# Side-chain swaps in a nanobody against a nucleotidyl transferase domain protein

The target was a polymerase nucleotidyl transferase domain-containing protein from Pseudomonadota.

Target sequence: MVVHVQNRASNRVPGIDPATRESVRRFLERIGADFPVAKAILYGSRARGDHGQDSDADLAVVLDAPQGRLHPTMRAMAGIAYDVFRETGILLSPLPVWRDQWAHPERHANPSLLDNIRRDGLEI

Starting nanobody, numbered sequentially along the chain: EVQLVESGGGLVQPGGSLRLSCAASGFTFSSYYMAWYRQAPGKGRELVAGIASDGSTFYADSVKGRFTISRDNAKNTLYLQMNSLRPEDTAVYYCAAINFDPSLFRFKRHWGQGTLVTVSS

In silico complex, binder last:
Amino acid sequence: MVVHVQNRASNRVPGIDPATRESVRRFLERIGADFPVAKAILYGSRARGDHGQDSDADLAVVLDAPQGRLHPTMRAMAGIAYDVFRETGILLSPLPVWRDQWAHPERHANPSLLDNIRRDGLEI
Amino acid sequence: EVQLVESGGGLVQPGGSLRLSCAASGFTFSSYYMAWYRQAPGKGRELVAGIASDGSTFYADSVKGRFTISRDNAKNTLYLQMNSLRPEDTAVYYCAAINFDPSLFRFKRHWGQGTLVTVSS
Repeated sequence: MVVHVQNRASNRVPGIDPATRESVRRFLERIGADFPVAKAILYGSRARGDHGQDSDADLAVVLDAPQGRLHPTMRAMAGIAYDVFRETGILLSPLPVWRDQWAHPERHANPSLLDNIRRDGLEI
Repeated sequence: EVQLVESGGGLVQPGGSLRLSCAASGFTFSSYYMAWYRQAPGKGRELVAGIASDGSTFYADSVKGRFTISRDNAKNTLYLQMNSLRPEDTAVYYCAAINFDPSLFRFKRHWGQGTLVTVSS
């Protein structure tokens, strides 16, 4: 493991802290058994570095598949995120994004959210 | 409505012990993940310890071996036994209850008001 030194005294754009990175790794490993993950993108306050003490880690999960059933997929991912939280202390908030939605954000129910993820997100 | 009331904070010398309590009401206590967070002056709030409904526990590395989280589901009470206290443990300690919000499809935390722990000679 390369020694990682974080400097929090400056106004630099912060990187992904090790606990969040490990949490994302565990989460993606587990959902990959059931979902065709193309990429994952950390977004929101943790990606911008302005997260509060109790902010979730927002994670867009781009799936290489036609659009599936949103609510069952979100619930399945939330269950796995909860299991990872019990292990690492970092609570992930996964958002599934299907292939066509990622390619054509204007077709999403919340196009500005996808635009924000593309602009501000950190691909993992 | 979820209500969490912490108690047991105070001033203690280094090497000393304190036991924090969190009285919970307004939800089915036995089914919730319960946790203690702390916020030191000028710092962010960090998870200290957590205990799931099945009794599984989590501890931050900084407190492993010194702190013990427990719950009494009959009394709707969460505890934190803090031993071998250090000045670095000085913080406001918050009880938290974590549950899934089906309207937002994400987990959320409910907070108590906090109780101050000061570790000083």

All structures and effects on binding were computed, and none was tested experimentally.

## Trial 1: K108Y

The prediction for K108Y placed it below the parent sequence, meaning the best design so far. Binder K108, in CDR3, had no stable contact with the target, and the tyrosine variant could not be placed reliably. The contacts did not explain the loss.

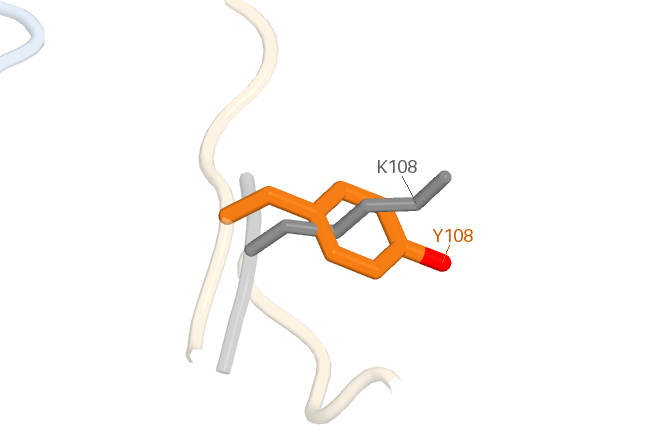
K108Y, with the old side chain in gray and the new one in orange; target residues, blue in other close-ups, are too distant to appear. Only one of the repeated predictions is pictured each time, with dashes for its possible hydrogen bonds; only those that persist from model to model count as bonds in the text.

## Trial 2: A52Q

According to the prediction, A52Q made the binder worse at holding the target. The CDR2 alanine had only grazed target R86, and the variant had no dependable binding geometry. Glutamine may have been too long for this site while offering no charge to complement the arginine.

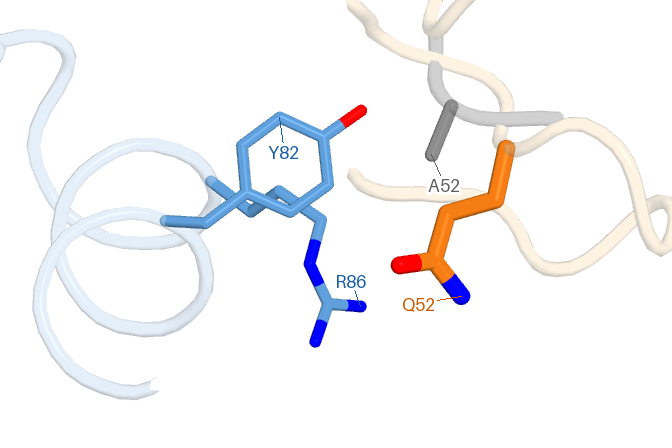
A52Q beside target Y82 and R86.

## Trial 3: S56R

Given S56R, the variant was expected to fall short of the parent sequence in binding. The CDR2 serine had formed a hydrogen bond to target R86. No reliable complex emerged, but a second arginine beside R86 would plausibly bring crowding and charge repulsion.

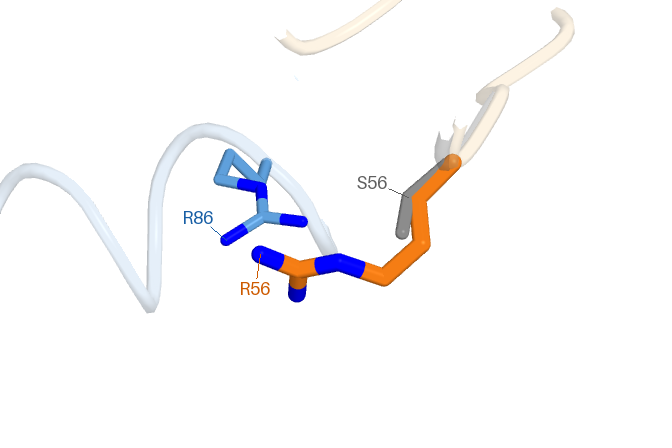
S56R near target R86, with the variant laid onto the parent's pose.

## Trial 4: N99E

The swap N99E loosened the binder's predicted hold. The CDR3 asparagine had no persistent partner on the target, and the variant's placement was uncertain, so the contacts gave no reason for the decline.

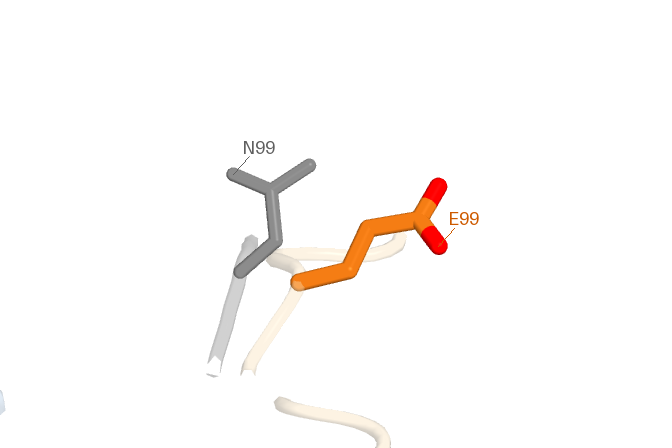
N99E, with no target residue near enough to draw.

## Trial 5: F58H

The F58H variant underperformed the parent sequence in predicted binding. Binder F58, in CDR2, had rested against target E87 and T88. The smaller, more polar histidine ring may have covered this surface less well, although no trustworthy arrangement was obtained to show it.

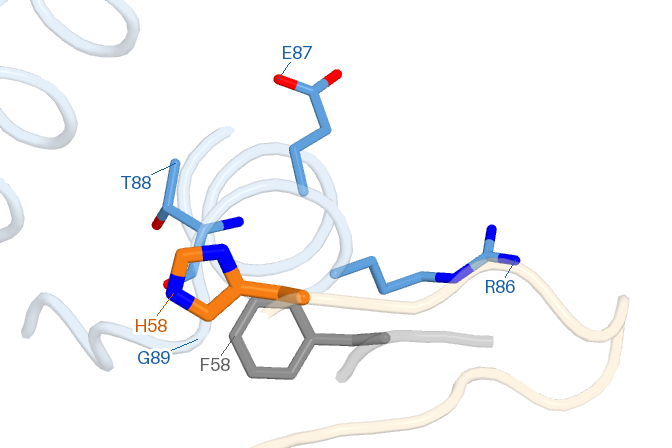
F58H with target R86, E87, T88 and G89.

## Trial 6: S53T/L104A/F105G

Modeling ranked S53T/L104A/F105G below the parent sequence. Of the three binder residues, only F105 in CDR3 had steadily engaged the target, lying against its helical residues H71 and M74. Removing the ring with nothing to replace it may have been costly, but the variant's geometry was unresolved and the swaps were not separated.

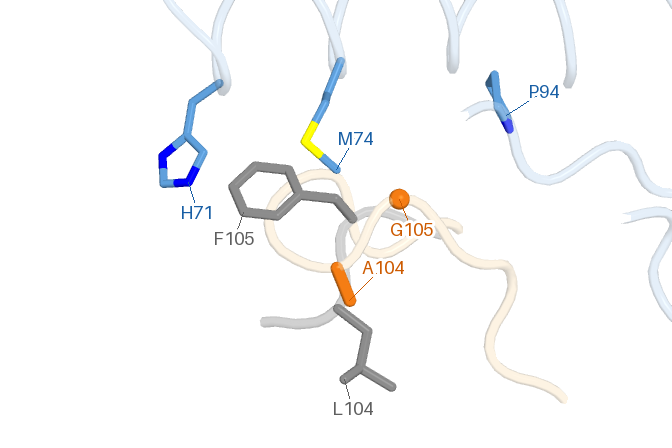
F105G and L104A with target H71, M74 and P94.

## Trial 7: S31D/D54T/F107L

The prediction indicated that S31D/D54T/F107L weakened the binder's hold. Binder D54 had formed a salt bridge with target R86, and binder F107 had nestled against target A78, Y82 and L91, while binder S31 had no regular partner. The variant could not be positioned with confidence. Loss of either the charge or the aromatic surface could have contributed.

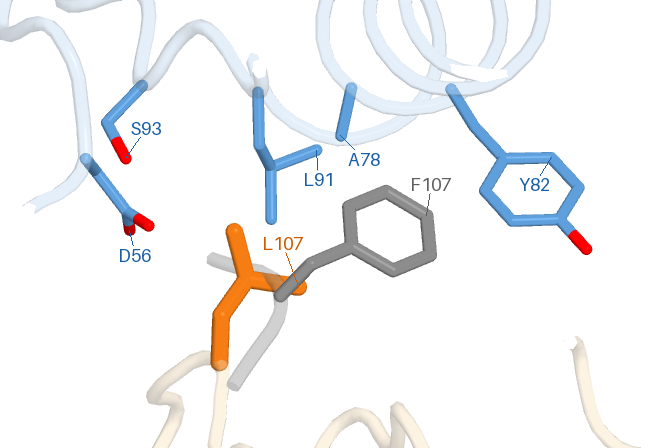
F107L among target D56, A78, Y82, L91 and S93, with the variant laid onto the parent's pose.

## Trial 8: S56G

With S56G, the binder was expected to surpass the parent sequence in binding. The serine's hydrogen bond to target R86 gave way to a glancing contact, so the contacts alone did not explain the gain. Glycine permits backbone angles that other residues disfavor and may have eased the CDR2 turn. This variant became the parent sequence.

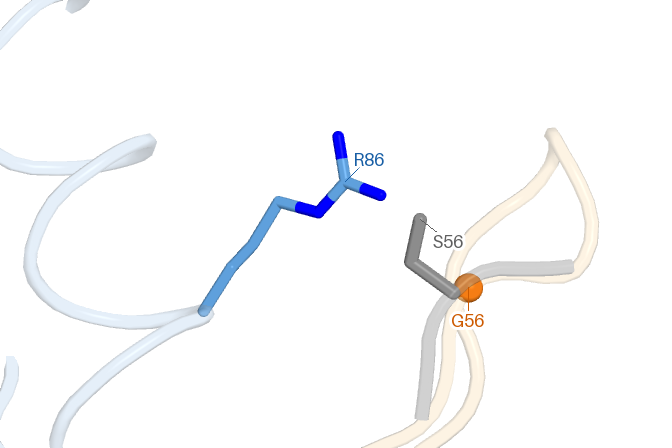
S56G beside target R86.

## Trial 9: D54N/G56D/F58Y

The swaps D54N/G56D/F58Y left the predicted hold far looser. They neutralized the binder's salt-bridge partner for target R86, replaced the new glycine, and added a hydroxyl to the ring lying along target E87, T88 and G89. Without a credible model of the complex or the single swaps, the loss could not be assigned to any one of them.

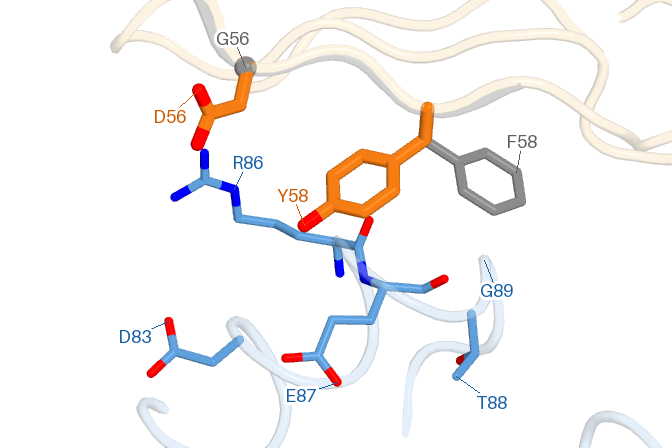
F58Y and G56D with target D83, R86, E87, T88 and G89, the variant superimposed on the parent's pose.

## Trial 10: Y33F

In computed binding, Y33F trailed the parent sequence. Binder Y33, in CDR1, had leaned on the target helix at Y82, F85 and R86. Phenylalanine lacks only the hydroxyl, suggesting that this group mattered in this setting, though no hydrogen bond to the target had been identified for it and the variant's placement was unreliable.

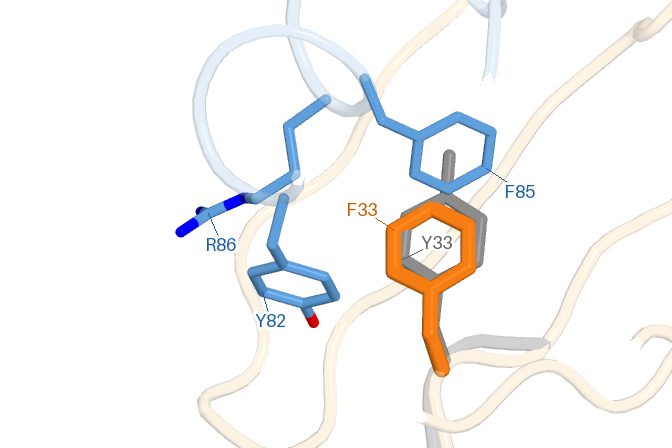
Y33F with target Y82, F85 and R86.

## Trial 11: Y33A

The calculation put Y33A far below the parent sequence. Alanine removed the entire ring that had met target Y82, F85 and R86, and no convincing binding mode was found. With the rest of the binder unchanged, the swap probably left an unfilled gap against the helix.

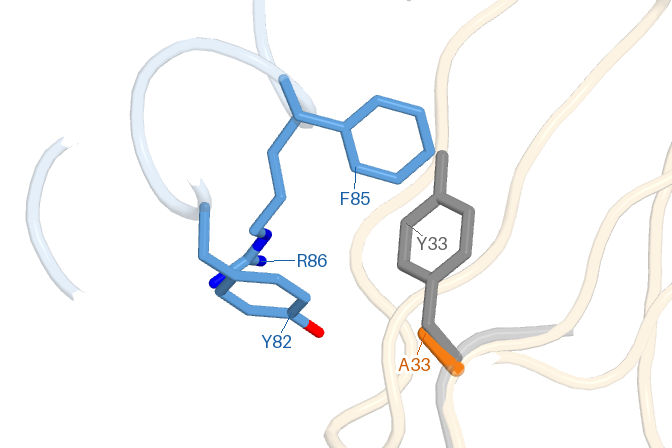
Y33A with target Y82, F85 and R86, the variant laid onto the parent's pose.

## Trial 12: G56S/P102I/F105G

According to the prediction, G56S/P102I/F105G made the binder much worse at holding the target. The set reversed the favorable glycine swap, replaced a CDR3 proline that had no lasting target contact, and removed the ring covering target H71 and M74. The reversal and the lost ring were both plausible costs, but the complex was too uncertain to show what isoleucine did.

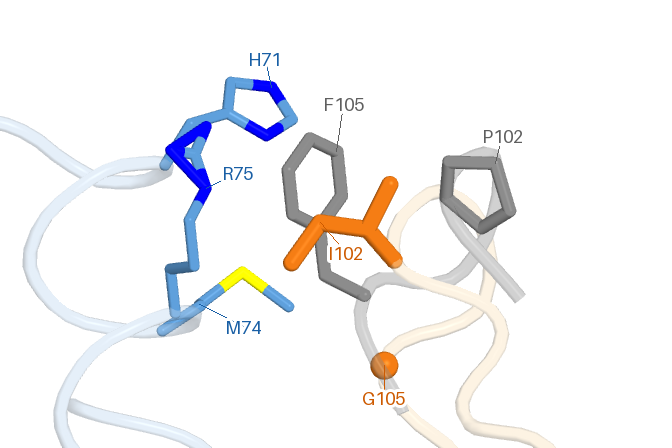
F105G and P102I near target H71, M74 and R75.

## Trial 13: D54Y

Given D54Y, the variant was expected to fall far short of the parent sequence in binding. A bulky neutral ring replaced the binder carboxylate paired with target R86, and no well-defined complex resulted. This single swap suggested that R86 favored a compact, negatively charged partner in CDR2.

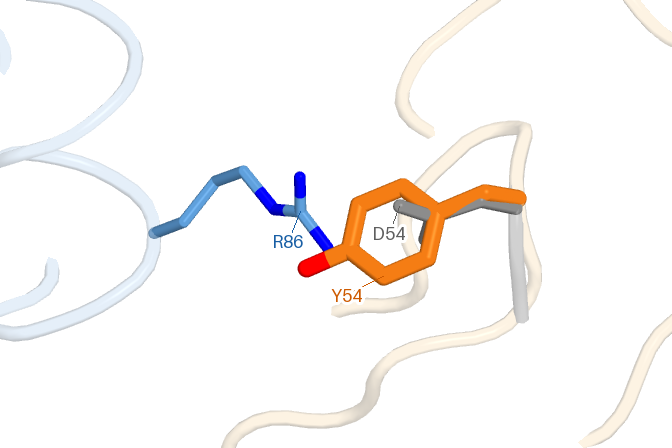
D54Y near target R86, with the variant superimposed on the parent's pose.

## Trial 14: A52D

The swap A52D tightened the predicted hold. Where alanine had merely brushed target Y82 and R86, aspartate sat against both, forming a hydrogen bond with the tyrosine and a salt bridge with the arginine. Binder Y33 meanwhile lost its contact with target R86. The contrast with glutamine suggested that this site rewarded a short, acidic side chain. A52D joined S56G in the parent sequence.

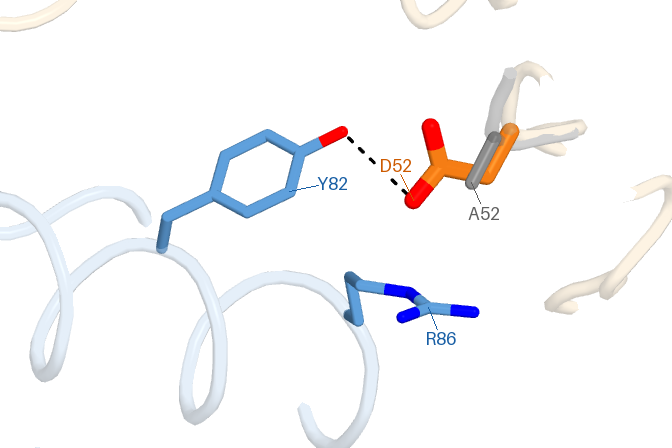
A52D beside target Y82 and R86.

## Trial 15: F58L/R106L/R109Y

The set F58L/R106L/R109Y underperformed the parent sequence by a wide margin in predicted binding. Binder R106 had formed salt bridges with target D56 and D58. Binder R109 had paired with target D56 and donated hydrogen bonds to the backbone of target D54 and S55.

The variant had no reliable placement. Withdrawing both positive charges from this acidic patch was a likely cause, although the binder also lost the F58 ring beside target E87, T88 and G89.

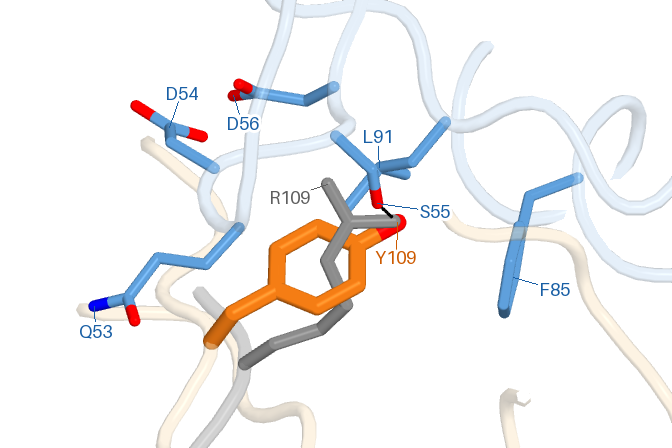
R109Y with target Q53, D54, S55, D56, F85 and L91.

## Trial 16: Y33A/P102L/F105G

Modeling placed Y33A/P102L/F105G above the parent sequence. In the binder, L102 took over the contacts with target H71 and M74 that F105 had made, whereas the proline had made no steady ones. G105 only skimmed target M74, S93 and P94. Binder A33 still met target Y82 but no longer reached F85.

The binder also shifted on the target. Its F58 left target E87 and settled against Y82, F85 and R86. Binder D54 lost its salt bridge to target R86, while binder D52 kept its own but no longer lay closely against that residue.

Y33A alone, and F105G in two other sets, had accompanied predicted losses. Here F58 and L102 plausibly covered the surfaces that the two rings vacated, though no single swap could be credited. All three were carried into the parent sequence.

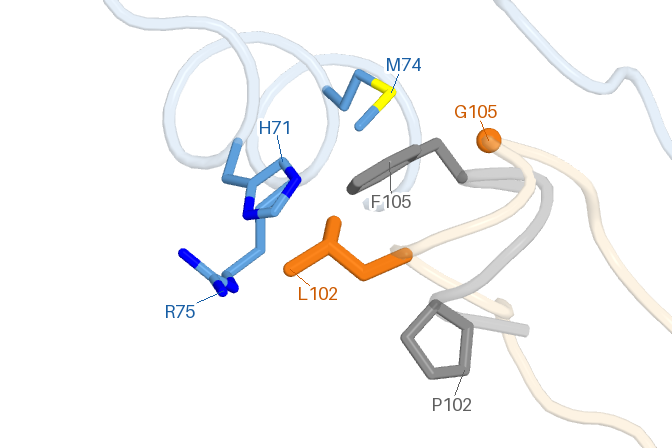
F105G and P102L with target H71, M74 and R75, the old binder laid onto the new pose.

## Trial 17: N99L

By the prediction, N99L made the binder no better or worse at holding the target. Neither side chain engaged the target steadily, and binder R109 lost its packing against target D54 at no evident cost. The parent sequence was retained.

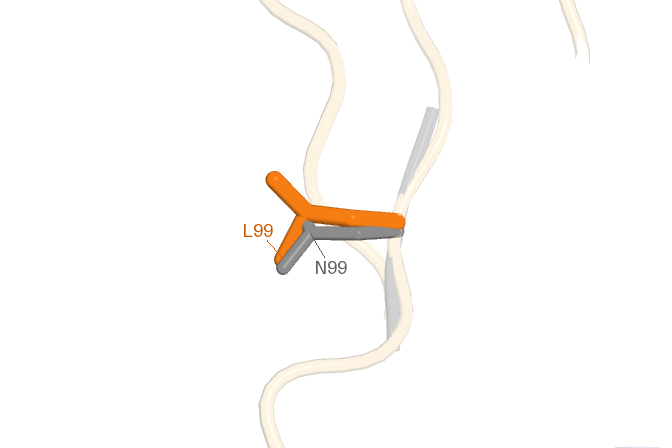
N99L, with no target residue close enough to show.

## The final design

The best design came from trial 16 and carried Y33A/A52D/S56G/P102L/F105G. Its predicted binding was far better than that of the starting nanobody, and its interface was modeled with confidence.

Final sequence: EVQLVESGGGLVQPGGSLRLSCAASGFTFSSYAMAWYRQAPGKGRELVAGIDSDGGTFYADSVKGRFTISRDNAKNTLYLQMNSLRPEDTAVYYCAAINFDLSLGRFKRHWGQGTLVTVSS

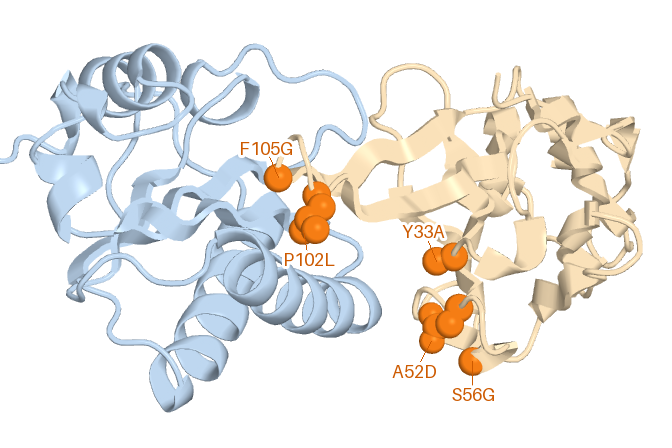
The final complex, with the target in pale blue, the binder in pale orange and the side chains that differ from the start as orange spheres.

## What the predictions favored

Opposite target Y82 and R86, the predictions favored a short acidic side chain, with binder D52 supplying both a hydrogen bond and a salt bridge. Nearby, at binder position 56, glycine was preferred to serine. Glutamine at 52, arginine at 56 and tyrosine at 54 were each disfavored, the last while binder D54 still paired with target R86.

Along the target's helical surface and the adjoining loop and strand, the models favored hydrophobic cover. Binder F58 met target Y82, F85 and R86, and binder L47 and I98 also met target F85. Binder F100 covered target M74 and A78, and binder L102 covered target H71 and M74. Binder F107 spanned target A78, Y82, L91 and L92, with a backbone hydrogen bond to S93. Every variant that replaced binder F58 or F107 fared worse, though only F58H was tested alone.

At the acidic patch, the preferred design kept two arginines, binder R106 pairing with target D58 and binder R109 with target D56. Their importance was inferred from these contacts and one combined trial. Single swaps at binder positions 99 and 108, which lacked steady target contacts, brought no gain.

Overall, the predictions favored complementary charges on either side of a well-covered hydrophobic surface. They disfavored removing an interface ring unless another side chain took over the area it had covered.